User: The target is a Myb/SANT-like DNA-binding domain-containing protein from Pocillopora.

Target sequence: MASPAKKVRKANFSPAEISVLTEKFEENMDILQSKFTNSMTNAKKNKIWEEISEAVNAVGVTARSTQEVRDKWKNLQSHAKREFSSFKSEQKKTGGGPAPPNP

Starting nanobody, numbered sequentially: QLQLVETGGGLVKPGGSLRLSCVVSGFGVALYFFAWVRQAPGKELEWVSSIFIYDGTTYYEDSVKGRFTISTDNAKNTLYLQMSSLKPEDTAVYYCARVRYEDVRSGYGAVHWGQGTQVTVSS

This is the structural model for those sequences.
């Protein structure tokens, strides 16, 4: 059997990197959590994620791609929802959230 | 947005114990750094302890190490400060605050504050 080369895993995100990521997401929450999927909104989201990635990399030692930062955010959100019953954050206000697109 | 509500203060004799509570709600609670900061009458604000809820890492000011314990109950969205071996110099209003990572050992730049809870250590 061939011996596959393993990809080197990057170091876990540091507390400093997570702090920057969380705060930058919060600052841009209106755009980043928009339910609209048109090309202009998607372009804004992508630009914001690039800016967030630059900020994260400014405090980190391991260079992170924009996709890696976005994926980390998804993992952080899932972990936080599981740990803190925080599913009622800003998106659960009575009458205040965006209308659901479905069922 | 972020909301912080402290409770558990009171009058206690030297050597006694109190547990302060801080109920936290809002976006990203588990991903923030929180601190207990206190202000004695006529004194500057003094950082006491911090926690990064995500991984449980804790930080303590030297004068409270071994006497105070910061902790969380994630199911209740609550931070605690367990205070033991209380001294008159621990008398202060205690605030729960959200801080940035660079401020976890100083409390400078706190972003949100609660109203505070009074702790009085006296005979």
């Amino acid at each position: 059997m061939a011996s596959p080369a393993k990809k080197v895993r990057k170091a876990n995100f540091s507390p400093a990197e997570i702090s920057v990521l969380t705060e930058k997401f919060e600052e841009n929450m209106d755009i980043l959590q928009s339910k609209f999927t048109n090309s202009m909104t998607n372009a804004k989201k992508n630009k914001i994620w690039e800016e967030i990635s630059e900020a994260v990399n400014a405090v980190g030692v391991t260079a992170r791609s924009t996709q890696e930062v976005r994926d980390k955010w998804k993992n952080l959100q899932s972990h936080a929802k599981r740990e803190f019953s925080s599913f009622k954050s800003e998106q659960k206000k009575t009458g205040g959230g965006p209308a659901p697109p479905n069922p | 947005q972020l909301q912080l509500v402290e409770t558990g203060g009171g009058l206690v004799k030297p050597g006694g114990s109190l547990r302060l509570s801080c109920v936290v709600s809002g976006f990203g609670v588990a991903l923030y750094f929180f601190a207990w900061v206190r202000q004695a009458p006529g004194k500057e604000l003094e950082w006491v302890s911090s926690i990064f809820i995500y991984d449980g890492t804790t930080y303590y000011e030297d004068s409270v190490k071994g006497r105070f314990t910061i902790s969380t109950d994630n199911a209740k969205n609550t931070l605690y400060l367990q205070m033991s071996s209380l001294k008159p110099e621990d008398t202060a209003v205690y605030y729960c605050a959200r801080v940035r990572y660079e401020d976890v050992r100083s409390g400078y730049g706190a972003v949100h504050w609660g109203q505070g809870t009074q702790v009085t250590v006296s005979s």

All structures and binding changes here are computed predictions, not laboratory measurements.

The first trial makes Phe27→Thr, Asp55→Ser and Tyr101→Ile in the binder. What happens?

Reply: Phe27 rests on target Met29, Asp55 grazes Pro15, and Tyr101 covers Pro15 and Ala16. The set is predicted to be deleterious. No reliable pose emerges; losing two aromatic contacts may be the cause.

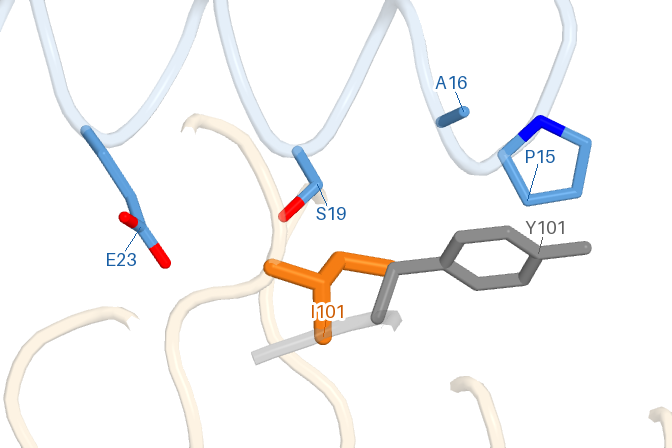
Tyr101→Ile overlaid on the parent pose, with the old side chain gray, the new one orange, and target Pro15, Ala16, Ser19 and Glu23 blue. Dashes in these pictures mark polar contacts in a single prediction; the discussion ignores those that don't recur across predictions.

User: What about Phe52→Leu with Asp103→Tyr?

Reply: Phe52, in CDR2, lies against target Pro15 and Ile18, while Asp103 has no stable contact. The calculation disfavors the pair and leaves the pose uncertain. Leucine may cover that nonpolar patch less well.

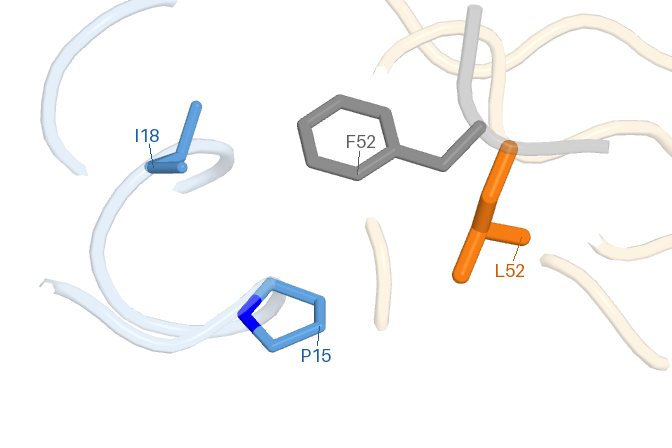
Phe52→Leu beside target Pro15 and Ile18.

User: And Phe52→Val alone, at that same patch?

Reply: It is predicted to be harmful. The binder cannot be placed reliably, but valine is plausibly too short to span both target residues.

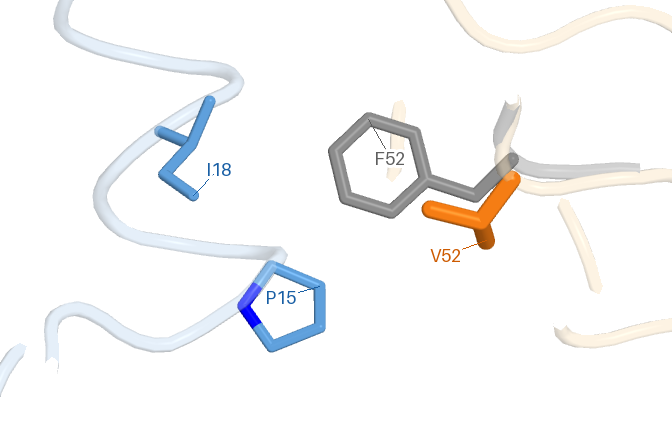
Phe52→Val overlaid on the parent pose, near target Pro15 and Ile18.

User: How does Phe52→Met fare there?

Reply: It is computed to be unfavorable, again without a dependable pose. Methionine is long and nonpolar, so the patch seems to prefer the flat ring itself.

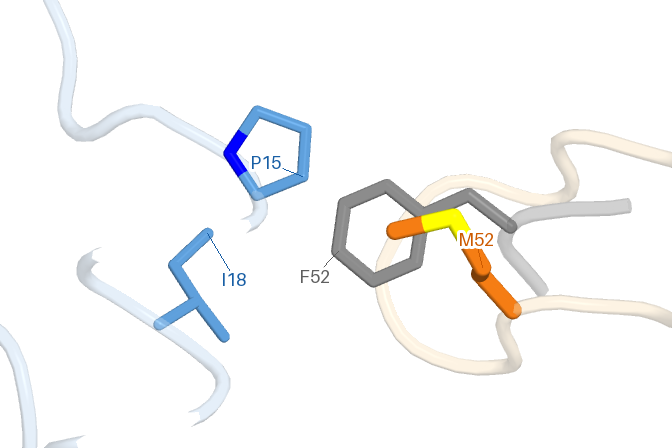
Phe52→Met beside target Pro15 and Ile18.

User: Next are Gly26→Glu, Ile53→Val and Tyr54→Gln.

Reply: Gly26 has no regular partner, Ile53 touches target Phe84, and Tyr54 sits against Ile18, Leu76 and His79. This trial is predicted to be deleterious. Its geometry is unresolved, though polar glutamine seems a poor substitute on that largely hydrophobic surface.

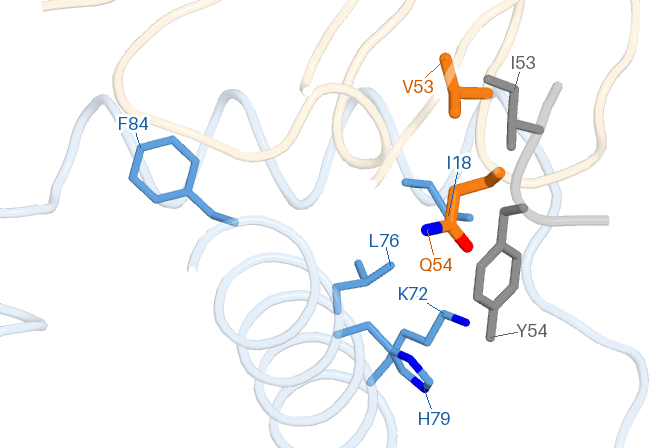
Tyr54→Gln and Ile53→Val near target Ile18, Leu76, His79 and Phe84.

User: What does Ser106→Ala do?

Reply: Ser106, in CDR3, makes no lasting target contact. The mutation is predicted to be beneficial and enters the parent sequence. Alanine makes none either, but binder Leu31 gains target Ile18 and Tyr32 gains Glu23, while Ala30 loses Ala80 and Tyr101 loses Pro15. These contacts do not clearly explain the gain.

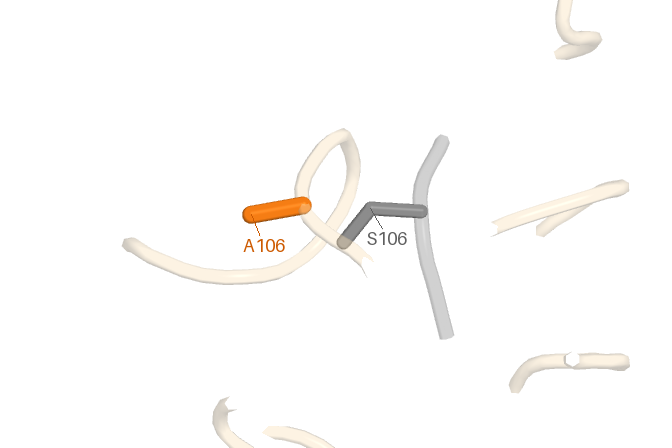
Ser106→Ala, with no target residue close enough to draw.

User: And Ala30→Ser with Tyr32→His?

Reply: In CDR1, Ala30 touches target Phe84; Tyr32 lies on Thr22 and Glu23 and hydrogen-bonds to Glu26. The pair is predicted to be neutral and is not kept. In a shifted pose, Ser30 hydrogen-bonds to target Glu83, His32 retains the packing without the Glu26 bond, and binder Phe27 reaches Phe84. Gains and losses may cancel.

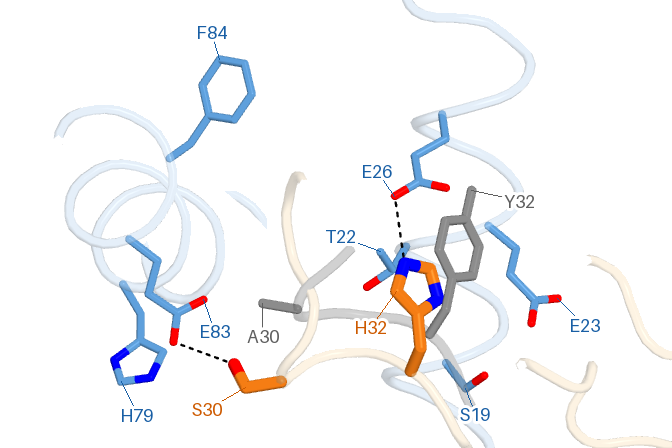
Tyr32→His and Ala30→Ser near target Thr22, Glu23, Glu26, Glu83 and Phe84.

User: What about Gly28→Asp, Arg98→Lys and Arg100→Tyr?

Reply: Gly28 skims target Thr22 and Phe87. Arg98 forms a salt bridge with target Glu26, and Arg100 with Glu23 and Glu27. The calculation strongly disfavors this set and gives no trustworthy pose. Removing a positive charge and adding a negative one probably suits this acidic helix poorly.

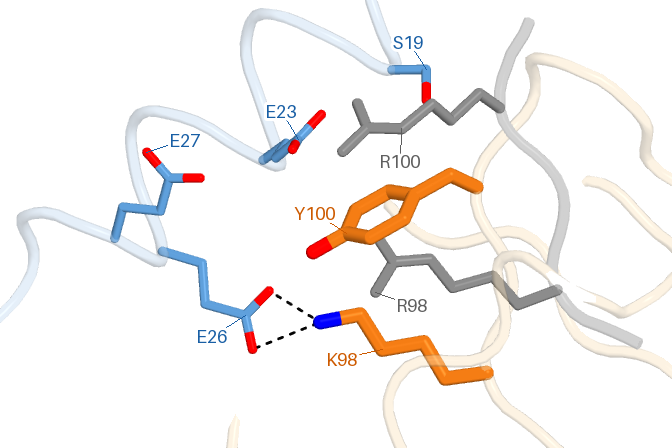
Arg100→Tyr and Arg98→Lys near target Glu23, Glu26 and Glu27.

User: How do Phe52→Leu, Thr57→Ser and Glu102→Gly fare?

Reply: Phe52 covers target Pro15 and Ile18, Thr57 brushes Pro15, and Glu102 has no stable partner. Together the mutations are predicted to be very harmful. Placement is uncertain, but the result fits the earlier losses of the Phe52 ring.

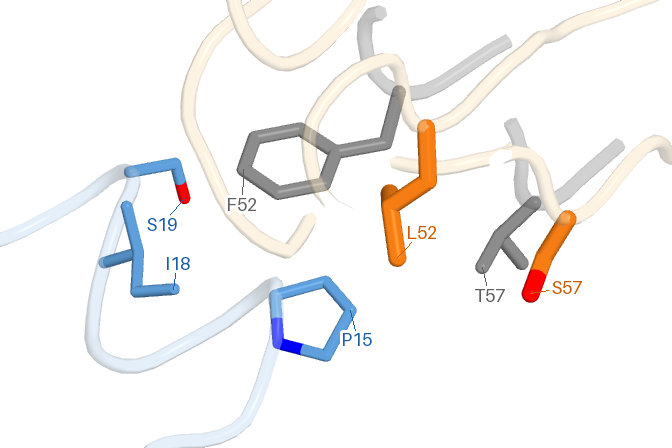
Phe52→Leu and Thr57→Ser overlaid on the parent pose, near target Pro15, Ile18 and Ser19.

User: And Ala30→Ile, Phe52→Tyr and Asp55→Met?

Reply: Ala30 meets target Phe84, Phe52 meets Pro15 and Ile18, and Asp55 just reaches Pro15. The combination is computed to be highly unfavorable, with no settled pose. A hydroxyl on the nonpolar patch or extra bulk beside Phe84 could be responsible.

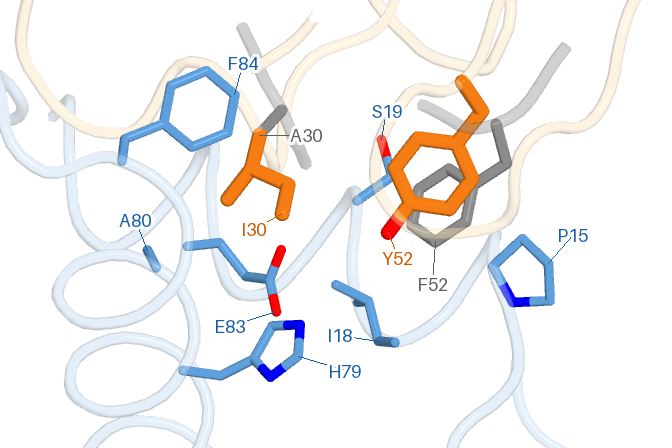
Ala30→Ile and Phe52→Tyr near target Pro15, Ile18 and Phe84.

User: Next come Phe27→Lys, Phe33→Asn and Tyr101→Leu.

Reply: Phe27 now contacts target Phe25, Glu26, Met29 and Trp73; Phe33 touches Pro15 and Ser19, and Tyr101 touches Ala16. The trial is predicted to be severely deleterious. New contacts cannot be assigned, but removing three rings probably sacrifices considerable packing.

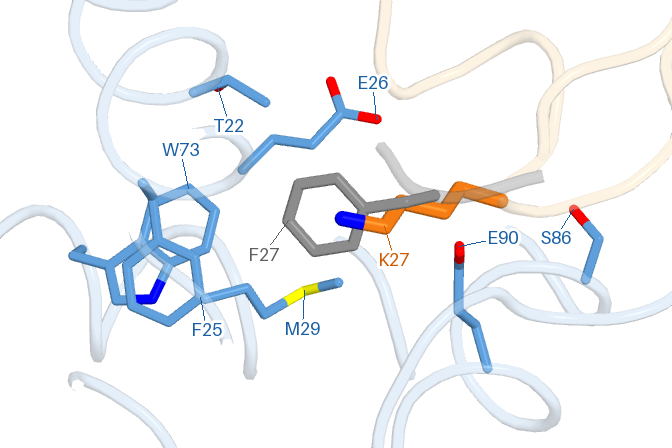
Phe27→Lys overlaid on the parent pose, near target Phe25, Glu26, Met29 and Trp73.

User: What about Phe33→Trp with Ile53→Trp?

Reply: Phe33 rests on target Pro15 and Ser19, and Ile53 on Phe84. The pair is disfavored by the calculation. The pose moves: Trp33 hydrogen-bonds to Ser19, Trp53 finds no steady partner, and binder Tyr101 gains Ser19 and Glu23. Binder Phe27, Leu31 and Tyr32 each lose a contact, suggesting that the larger rings displace CDR1.

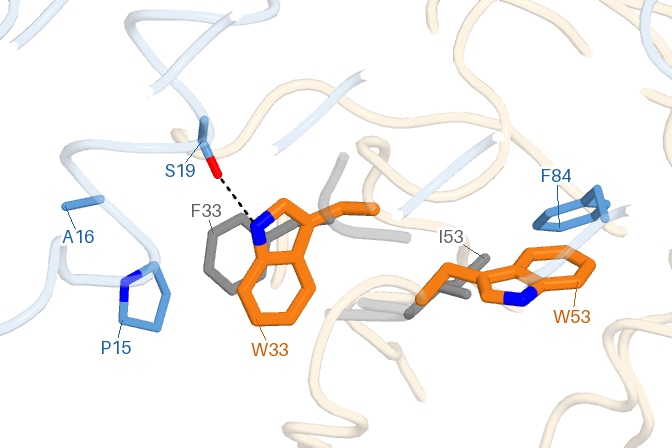
Phe33→Trp and Ile53→Trp near target Pro15, Ser19 and Phe84.

User: And Tyr54→Leu alone?

Reply: Tyr54 lies against target Ile18, Leu76 and His79. Its replacement is predicted to be very harmful. No credible pose results, but hydrophobicity alone appears insufficient; the ring's breadth or its hydroxyl may matter.

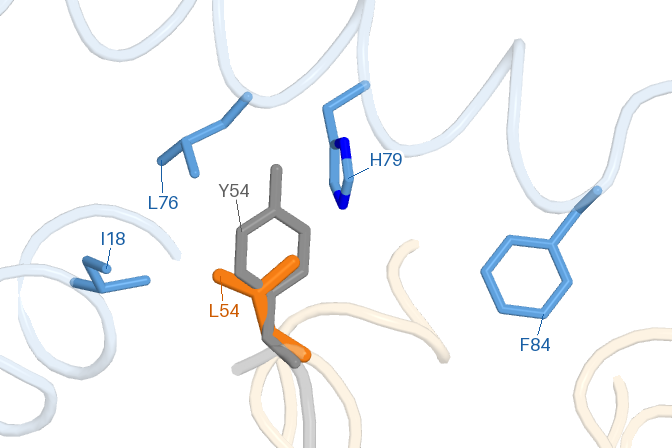
Tyr54→Leu near target Ile18, Leu76 and His79.

User: What happens with Gly28→Phe and Tyr32→His?

Reply: Gly28 only grazes target Thr22 and Phe87, while Tyr32 contacts Thr22, Glu23 and Glu26. The pair is computed to be favorable and joins the parent sequence. The pose shifts, and Phe28 nestles among target Thr22, Phe25, Glu26, Met29 and Trp73, taking over several contacts from binder Phe27 and adding a backbone hydrogen bond to Glu90. His32 preserves tyrosine's contacts, including the Glu26 hydrogen bond, and binder Asn77 gains target Ser86. Filling this largely nonpolar site plausibly helps, although Phe28 is not tested alone.

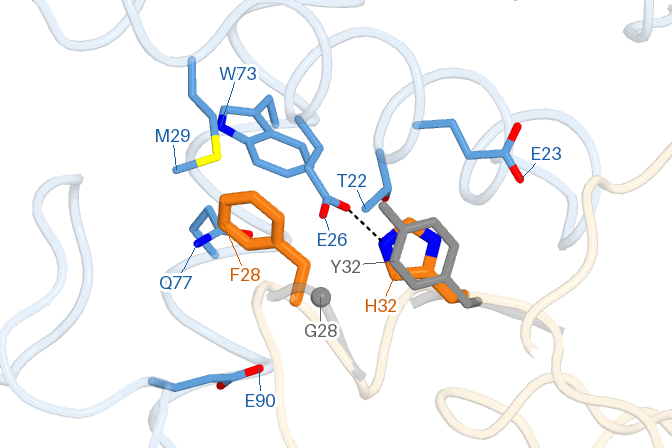
Gly28→Phe and Tyr32→His near target Thr22, Glu23, Glu26, Met29, Trp73 and Glu90.

User: How about Ala30→Gly, Ile53→Met and Gly107→Ala?

Reply: Ala30 and Ile53 both lean on target Phe84; Gly107 has no regular contact. The set is predicted to be helpful and is carried forward. Gly30 and Met53 only brush Phe84, and Ala107 remains unengaged. Binder Phe27 gains target Ser89 and Gln91, and Phe28 forms a backbone-to-backbone hydrogen bond with Lys88, while Leu31 loses Ile18 and Asn77 loses Ser86. CDR1 may fit the target loop better, but no single mutation can be credited.

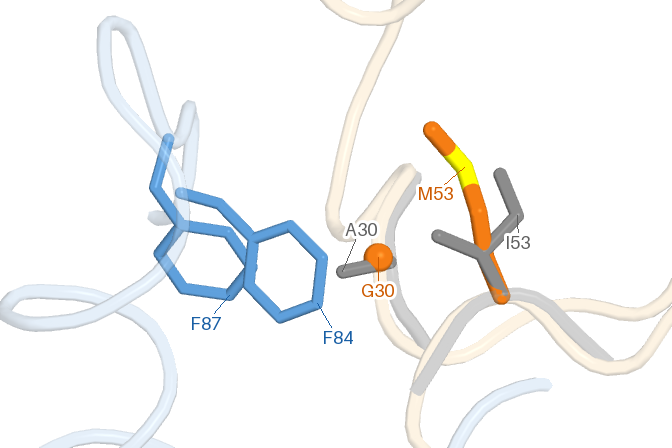
Ala30→Gly and Ile53→Met near target Phe84 and Phe87.

User: And Gly30→Arg, Phe33→Trp and Tyr108→Gly?

Reply: Gly30 skims target Phe84 and Phe87, Phe33 covers Pro15 and Ser19, and Tyr108 has no stable contact. The calculation strongly disfavors this trial. Arg30 forms a salt bridge with target Glu83 and Trp33 hydrogen-bonds to Ser19, but the pose moves. Binder Phe27 loses target Lys88, Ser89 and Glu90, and binder Glu102 approaches the like-charged Glu23. Those costs may outweigh the new bonds.

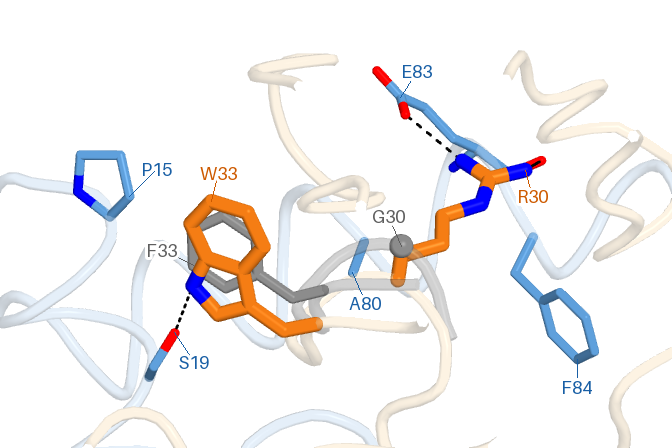
Gly30→Arg and Phe33→Trp near target Pro15, Ser19, Glu83 and Phe84.

User: What about Phe28→Asn with Val111→Thr?

Reply: Phe28 contacts a broad target site including Phe25, Met29, Trp73 and Phe87; Val111 just reaches Glu23. The pair is predicted to be deleterious. In an altered pose, Asn28 hydrogen-bonds to target Gln77, Thr111 has no steady partner, and binder Asn77 gains Phe87 while Phe27 loses Lys88, Ser89 and Glu90. One polar bond probably cannot replace the ring's packing.

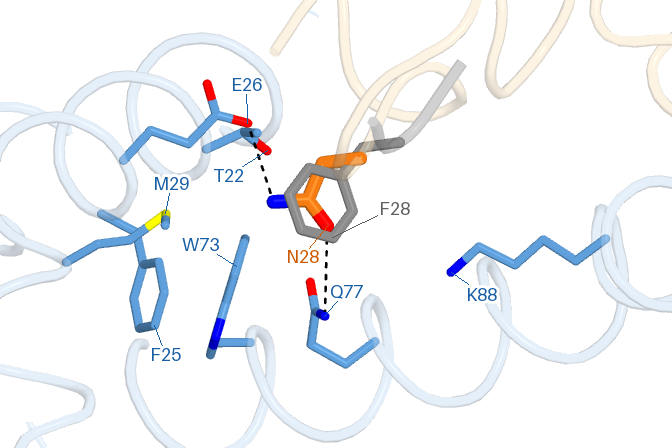
Phe28→Asn near target Phe25, Met29, Trp73, Gln77 and Lys88.

User: Which design is best overall?

Reply: It carries Gly28→Phe, Ala30→Gly, Tyr32→His, Ile53→Met, Ser106→Ala and Gly107→Ala. It is computed to be far more favorable than the start, with a confidently predicted interface.

Its sequence: QLQLVETGGGLVKPGGSLRLSCVVSGFFVGLHFFAWVRQAPGKELEWVSSIFMYDGTTYYEDSVKGRFTISTDNAKNTLYLQMSSLKPEDTAVYYCARVRYEDVRAAYGAVHWGQGTQVTVSS

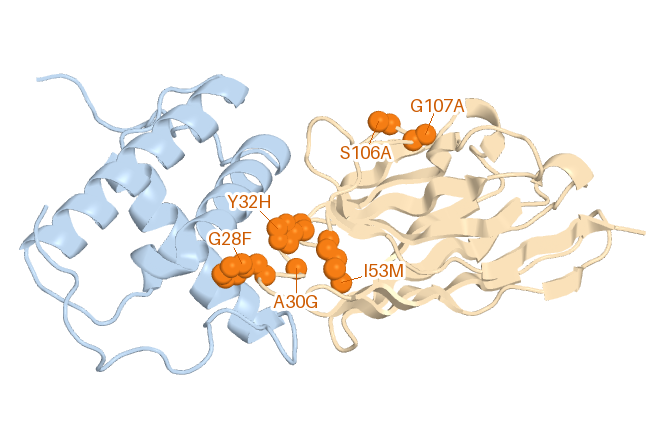
The final complex, with the target pale blue, the binder pale orange, and side chains that differ from the start as orange spheres.

User: What does this target want from a binder?

Reply: The predictions favor aromatic packing beside positive charge. Single mutations support binder Phe52 on target Pro15 and Ile18, and binder Tyr54 on Ile18, Leu76 and His79.

Combined mutations suggest the rest. Binder Phe28 fills the site around target Phe25, Met29 and Trp73, Phe27 lines the target loop from Lys88 to Gln91, and Phe33 covers Pro15 and Ser19. The target's Glu23, Glu26 and Glu27 suit binder Arg98 and Arg100, along with a hydrogen-bonding ring at position 32. Binder Leu31, never varied, adds nonpolar contact with target Trp73 and Leu76.

In the binder, the predictions favor keeping position 30 small and avoiding nonaromatic replacements for the interface rings, tryptophan at 33 or 53, and loss of positive charge facing the acidic helix, though only the effects at 52 and 54 are isolated.